Editing a minibinder against a DUF2147 domain-containing protein

The target is a DUF2147 domain-containing protein from Oceanospirillales.

Target sequence: MIKHTDSVKAGLYCAFTSAVFSALMAPSSYGASGIDGLWDILDDTGTLDTTLHIYQRGDTHQFEGKAVILHRPQDQGAICSGCSGERYNQPIKGMIVLENMEKSPKRNAWYGRVLDPESGKTYSARLVSTNDNNALELCVYIATDRFCLSRQTWTRSKFTLPEG

Starting binder: NDNLTPEEQREQLQIVAAELRDQMADLERRLAAGGGGKGPAIRRKLAYLRDVLSTAQEIIAAL

Predicted structure:
């Protein structure tokens, strides 16, 4: 079992998430699904950047993720100026940035879509639960997940939501 | 992905390569504009994207 990615360069973080995606429970009917909860995203220097809340969408098998905390002072008040439609010029804090994440029937992985708030572009996303469900490995890709445009490790957050 | 013809695999990888080149071009423009204080991080990302692009191009050449 790989305990951490060898030779992972700091380049996994910066360009894709140079703003907010530079990148931490409500129990559900799938509370043991592996990706539910609060997840912390660090920047390439190890500084806390964003906390995501991943949760099951209603009674579906799909999960969503909201950027619930932006930790960096320079990111406060950030908006998605590159987004289309209803997300155009909306605050990044509270925005759903992961969508339609579904568990693969063949792999311990979840697949769906991810928004890069800096560019407003969406990509395909794969999340793999690692470290006894205390970390998620993200691959951001287009066309095939054999090649990741960005790779990140998210760690289970120590923060809690007021109601949970 | 095991069911793709060589032509489909080539098309898929060409889409990947095009996106990699677009992201690299954007990062290079940002670095030339001063990087916003993130020059080292941008250089590391560029190195990563170059490696991924090189690998994709090698696979395309082998198809």
């Amino acid at each position: 079992m790989i305990k951490h990615t060898d030779s992972v360069k700091a380049g996994l973080y910066c360009a894709f998430t140079s703003a907010v995606f530079s990148a931490l429970m409500a129990p559900s009917s799938y509370g043991a699904s592996g990706i539910d909860g609060l997840w912390d995203i660090l920047d390439d220097t190890g500084t806390l950047d964003t906390t995501l809340h991943i949760y099951q969408r209603g009674d579906t098998h799909q999960f969503e993720g909201k950027a619930v905390i932006l930790h960096r002072p320079q990111d406060q008040g950030a908006i998605c100026s590159g987004c289309s439609g209803e997300r155009y010029n909306q605050p990044i804090k509270g925005m759903i940035v992961l969508e339609n994440m579904e568990k693969s029937p063949k792999r311990n992985a979840w697949y769906g879509r991810v928004l890069d708030p800096e560019s407003g572009k969406t990509y395909s996303a794969r999340l793999v639960s690692t470290n006894d469900n205390n970390a998620l490995e993200l691959c951001v890709y287009i066309a095939t997940d054999r090649f990741c445009l960005s790779r990140q490790t998210w760690t289970r957050s120590k923060f809690t939501l007021p109601e949970g | 992905n095991d069911n793709l013809t060589p032509e489909e695999q080539r098309e898929q990888l060409q889409i990947v390569a095009a996106e990699l080149r677009d992201q690299m071009a954007d990062l290079e423009r940002r670095l030339a504009a001063g990087g916003g204080g993130k020059g080292p991080a941008i250089r590391r990302k560029l190195a990563y994207l170059r490696d991924v692009l090189s690998t994709a191009q090698e696979i395309i050449a082998a198809l």

All structures here are predictions, and every outcome is computed from their interfaces rather than measured.

Trial 1 makes I15K and R30L in the starting binder, which serves as the template until a variant beats it. In the binder's first helix, Ile15 rests against target Ala143 and Arg30 forms a salt bridge with target Glu118. The variant comes out far behind in the prediction. It has no reliable placement on the target, so its contacts cannot be read. Putting a charge on a nonpolar contact or removing an ion pair could each be responsible.

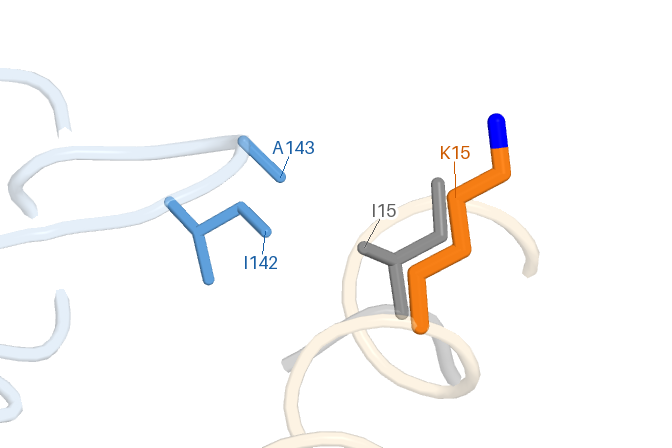
I15K laid onto the template's pose near target Ile142 and Ala143, with the old side chain gray, the new one orange and target residues blue. Each close-up shows one of several predicted models, with close polar atoms joined by dashes; only those that persist from model to model count as bonds in the text.

Trial 2 pairs Q23R with R44T. Binder Gln23, in the first helix, hydrogen-bonds to target Tyr123, while binder Arg44, in the second, makes a salt bridge with target Asp44. The modelled interaction gets much weaker. Arg23 keeps the hydrogen bond and adds contact with target Leu149, but Thr44 holds nothing steadily. The binder also shifts, losing hydrogen bonds from its Glu19 to target Tyr123 and from its Lys45 to the target Leu149 backbone. These losses probably outweigh the added packing, though either edit could have caused the shift.

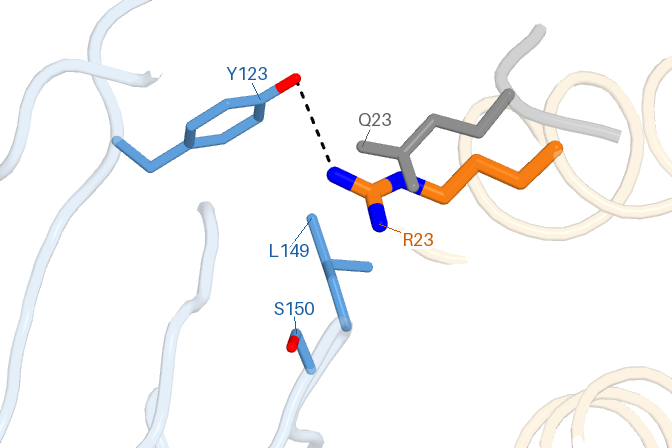
Q23R beside target Tyr123, Leu149 and Ser150.

Trial 3 is I15L, at the binder isoleucine that lies against target Ala143. The prediction is essentially unchanged, and the template stays. Leu15 only grazes target Ile142, which suggests that a nonpolar side chain of the same size can serve here without reproducing the exact packing.

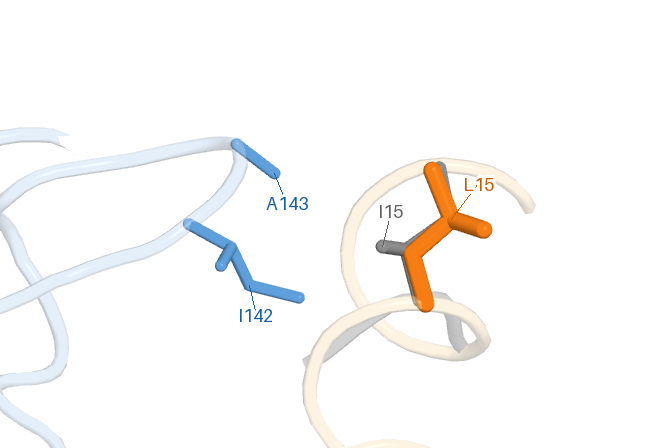
I15L beside target Ile142 and Ala143.

Trial 4 makes Y48R in the second helix, where binder Tyr48 hydrogen-bonds to the backbone of target Cys148. The edit is predicted to destabilize the complex severely, and no trustworthy pose emerges. Arginine can donate hydrogen bonds too, but a flexible, charged chain is probably a poor substitute for a rigid ring that holds its hydroxyl in place.

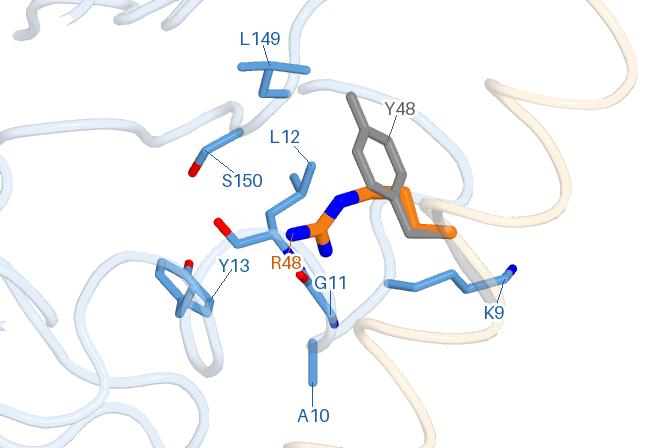
Y48R laid onto the template's pose, with target Leu149, Ser150 and the stretch from Lys9 to Tyr13.

Trial 5 combines V16L and R30A, both in the first helix. Binder Val16 sits against target Phe147, and binder Arg30 pairs with target Glu118. This variant underperforms by a wide margin in silico, with no dependable binding arrangement. The longer leucine may crowd Phe147, or the missing salt bridge may be the cost. Like trial 1, this one removes Arg30 alongside another edit, so the arginine's own contribution remains uncertain.

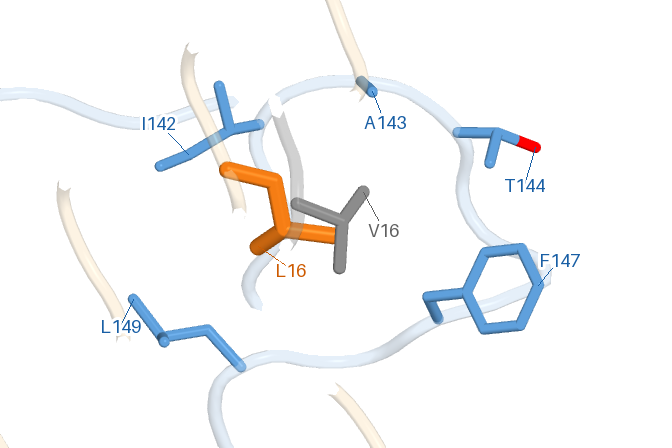
V16L near target Ile142, Ala143, Thr144, Phe147 and Leu149.

Trial 6 introduces E19M and A41K. Binder Glu19 forms a salt bridge with target Lys121, hydrogen-bonds to target Tyr123 and lies against target Ile142 and Leu149. Binder Ala41, in the second helix, just brushes target Asp44. In the prediction the pair falls far behind, and the binder's position becomes uncertain. Methionine cannot reproduce glutamate's polar bonds, which is one plausible cause. A lysine near Asp44 might seem complementary, but its separate effect is unknown.

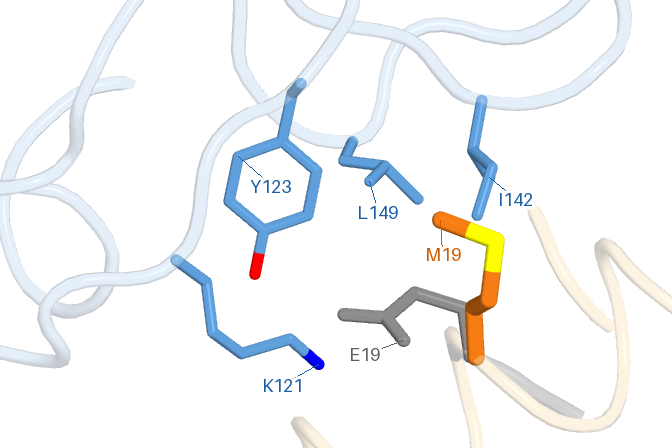
E19M laid onto the template's pose among target Lys121, Tyr123, Ile142 and Leu149.

Trial 7 makes Y48W and A56F in the second helix. Binder Tyr48 bonds to the target Cys148 backbone, and binder Ala56 sits against target Phe147. The modelled interaction gets weaker. The binder takes a different pose, with Trp48 against target Leu149 and Phe56 against both Phe147 and Leu149. The added bulk may not fit the original arrangement, and tryptophan, like arginine in trial 4, lacks the tyrosine hydroxyl. Neither edit can be singled out.

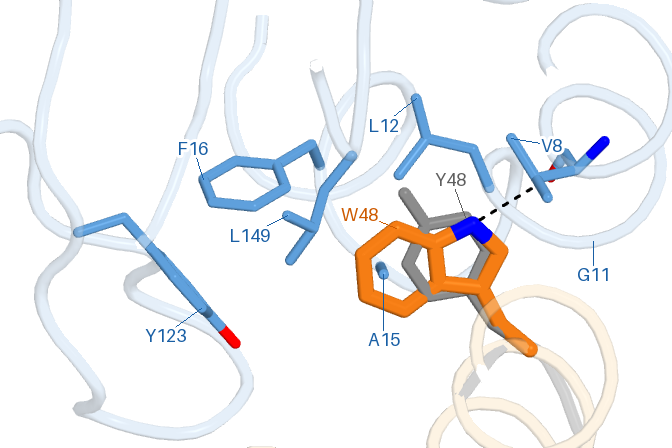
Y48W with the old binder laid onto the new pose, showing target residues including Leu12, Phe16, Tyr123 and Leu149.

Trial 8 is L20I, at a first-helix binder leucine that contacts Leu149 on a target strand. The variant comes out ahead in the prediction and becomes the template. Ile20 touches the same target residue, so the contacts alone do not explain the gain. Isoleucine branches closer to the backbone and may simply fit this nonpolar surface more snugly.

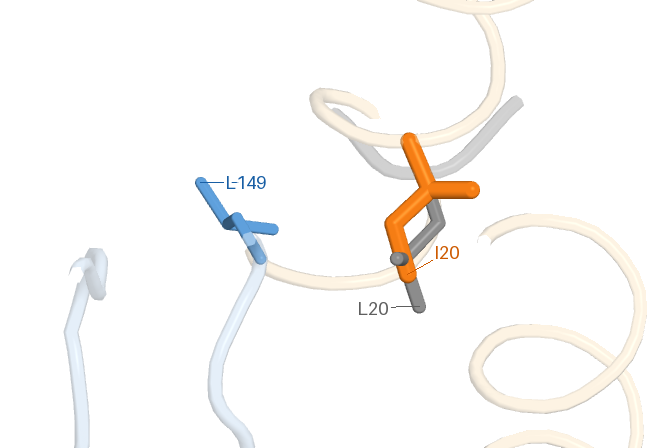
L20I beside target Leu149.

Trial 9 makes K38E and I59V in the second helix. Binder Lys38 has no steady partner, although it lay near the like-charged target Arg72 in the starting design. Binder Ile59 rests on target Phe147. The edits are predicted to destabilize the complex greatly, leaving no convincing pose. Shortening residue 59 could uncover part of the Phe147 ring, but the charge reversal may also contribute.

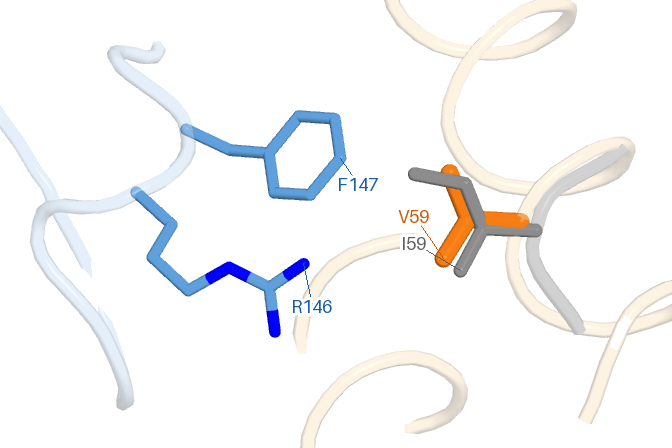
I59V laid onto the template's pose near target Arg146 and Phe147.

Trial 10 joins R30H with T55W. In this template binder Arg30 only skims target Glu118, while binder Thr55, in the second helix, lies against target Phe147. In silico the variant underperforms heavily, and it cannot be placed with confidence. Tryptophan may be too large for the threonine's space, while the shorter, mostly neutral histidine is a less likely partner for Glu118. Their effects cannot be separated.

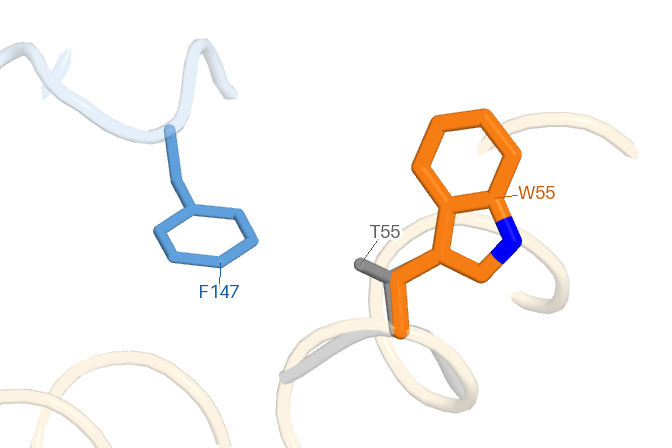
T55W laid onto the template's pose beside target Phe147.

Trial 11 makes R44K and V52A in the second helix. Binder Arg44 pairs with target Asp44, and binder Val52 presses against target Phe147. The modelled interaction becomes far weaker, with no reliable pose to inspect. Lysine keeps the charge but lacks arginine's reach and forked hydrogen-bonding group, and alanine could leave a gap beside Phe147. Either may explain the loss.

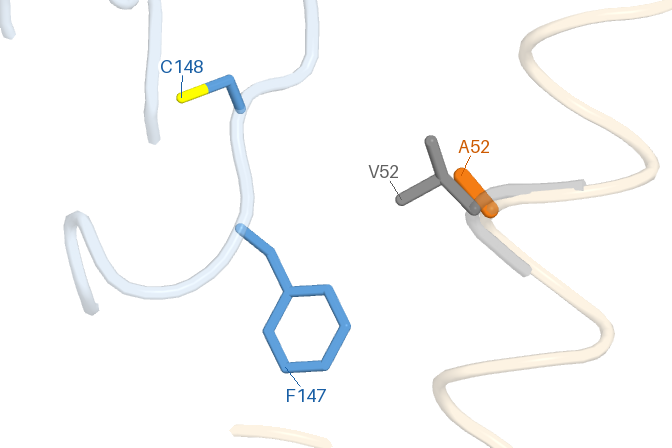
V52A laid onto the template's pose near target Phe147 and Cys148.

Trial 12 is S54E, at a second-helix binder serine with no lasting target contact. It comes out about level in the prediction, so the template is kept. Glu54 finds no steady partner either, and its charge probably sits too far from the target to matter.

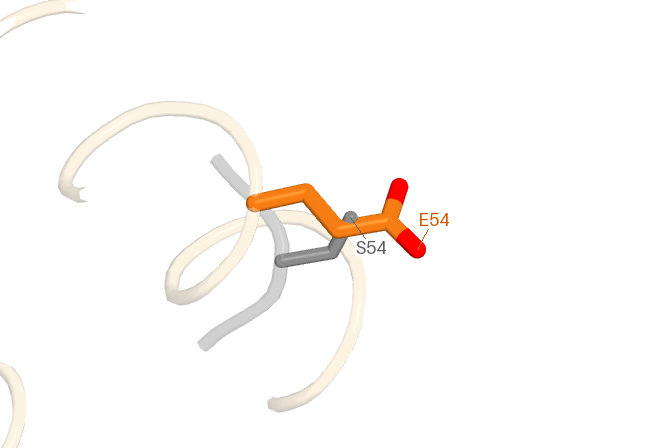
S54E, with no target residue close enough to be drawn.

Trial 13 makes Q12G in the first helix. Binder Gln12 hydrogen-bonds to the backbone of target Ala143 and lies against target Thr144. This single edit puts the design far behind in the prediction, without a credible pose. Glycine removes the side chain that reaches this target loop, and its flexibility may also loosen the binder's helix.

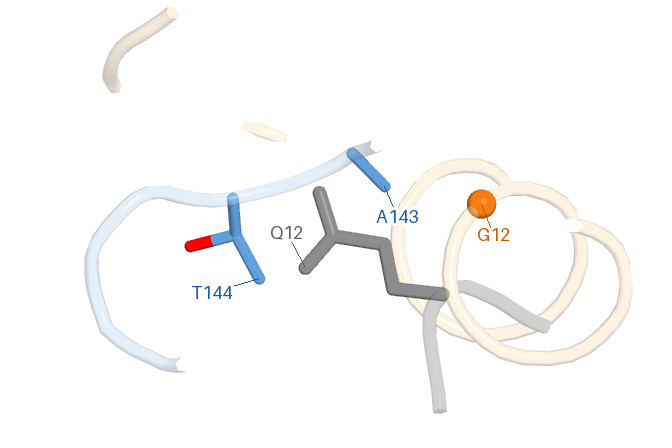
Q12G near target Ala143 and Thr144.

Trial 14 is I15F, where binder Ile15 now contacts both Ile142 and Ala143 of the target. The modelled interaction weakens sharply, and the binder has no well-defined position. Since leucine was tolerated in the starting design, this site seems to accept a medium aliphatic side chain but not a broad, rigid ring.

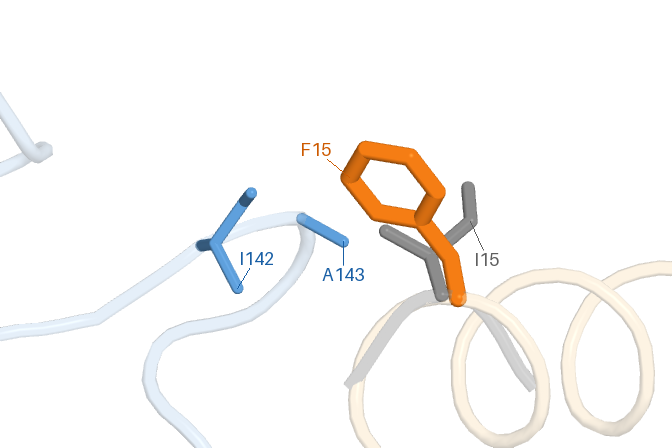
I15F laid onto the template's pose beside target Ile142 and Ala143.

Trial 15 makes L49V in the second helix, where binder Leu49 only lightly touches target Leu149. The variant greatly underperforms the template in silico and yields no dependable pose. So faint a contact does not explain so large a loss. Valine is shorter and less favorable in helices, so it may disturb how the binder supports its other interface residues.

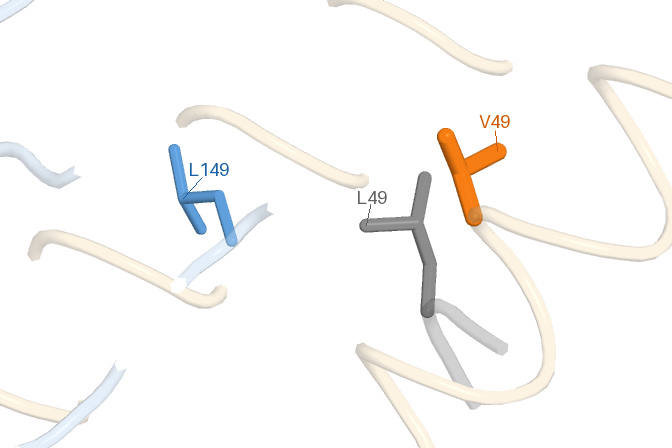
L49V near target Leu149.

Trial 16 combines L13F in the first helix with I59F in the second. Binder Leu13 and Ile59 both rest against target Phe147. Together the edits are predicted to stabilize the complex, and both are carried into the new template. Each ring keeps the Phe147 contact, with Phe13 also reaching target Thr144 and Phe59 reaching target Arg146. Binder Glu19 loses its salt bridge with target Lys121 and its packing against target Tyr123. Broader coverage of the Phe147 loop probably outweighs those losses, though neither phenylalanine can be credited alone.

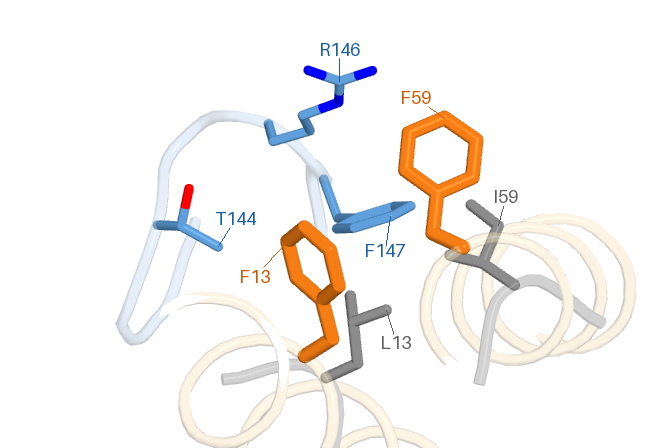
L13F and I59F around target Thr144, Arg146 and Phe147.

Trial 17 applies Q12G to this template, in which binder Gln12 bonds to the target Ala143 backbone and packs against target Ala143 and Thr144. The modelled interaction again gets much weaker, and no reliable pose is found. The added aromatic packing apparently cannot replace the glutamine's hold on the loop, its support of the helix, or both.

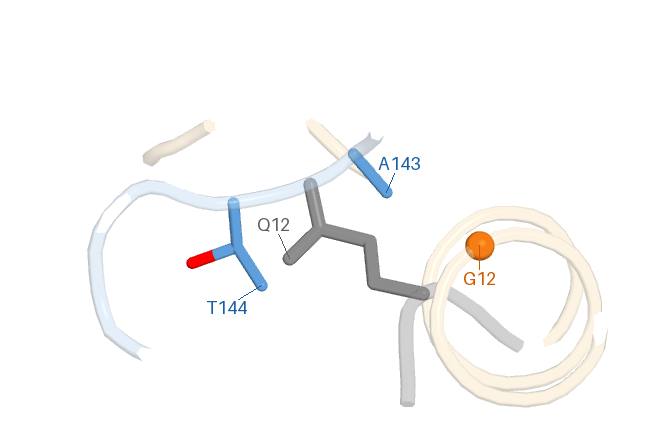
Q12G beside target Ala143 and Thr144.

The best design overall is the template from trial 16, carrying L13F, L20I and I59F. It comes out far ahead of the starting binder in the prediction, and its interface is modelled with confidence.

Final binder: NDNLTPEEQREQFQIVAAEIRDQMADLERRLAAGGGGKGPAIRRKLAYLRDVLSTAQEFIAAL

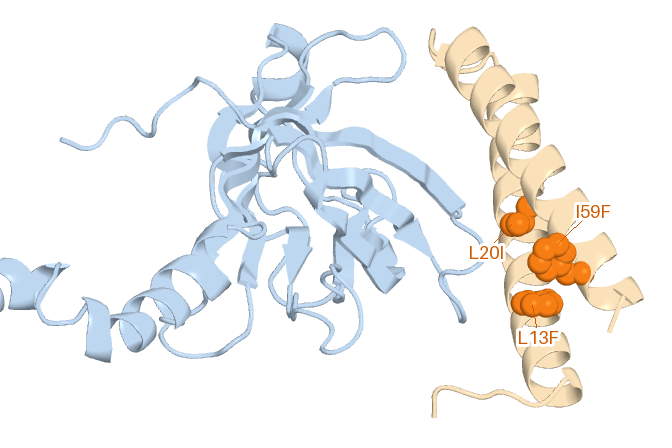
The whole final complex, with the target pale blue, the binder pale orange and the side chains changed by L13F, L20I and I59F as orange spheres.

The predictions favor a binder that surrounds target Phe147 with closely fitted, mostly nonpolar side chains. That means phenylalanines at binder positions 13 and 59, tested only together, and the smaller Val16, Val52, Thr55 and Ala56 around them. Variants that resized those smaller residues all fell behind, though each carried a second edit. Against target Leu149, isoleucine is favored over leucine at binder position 20. Binder position 15, by target Ile142 and Ala143, suits isoleucine or leucine, and binder position 49 does better with leucine than valine.

The predictions also favor keeping polar anchors around this patch. The best supported are binder Gln12 and Tyr48, which bond to the target backbone at Ala143 and Cys148. The best design also retains binder Lys45 bonded to the target Leu149 backbone, binder Gln23 bonded to target Tyr123, and salt bridges from binder Arg30 and Arg44 to target Glu118 and Asp44, although none was tested alone. Binder Glu19 remains packed against target Ile142 and Leu149, but its salt bridge appears dispensable, and binder position 54 tolerates a negative charge. The clearest things to avoid, by these predictions, are glycine at binder position 12, phenylalanine at 15, arginine at 48 and valine at 49.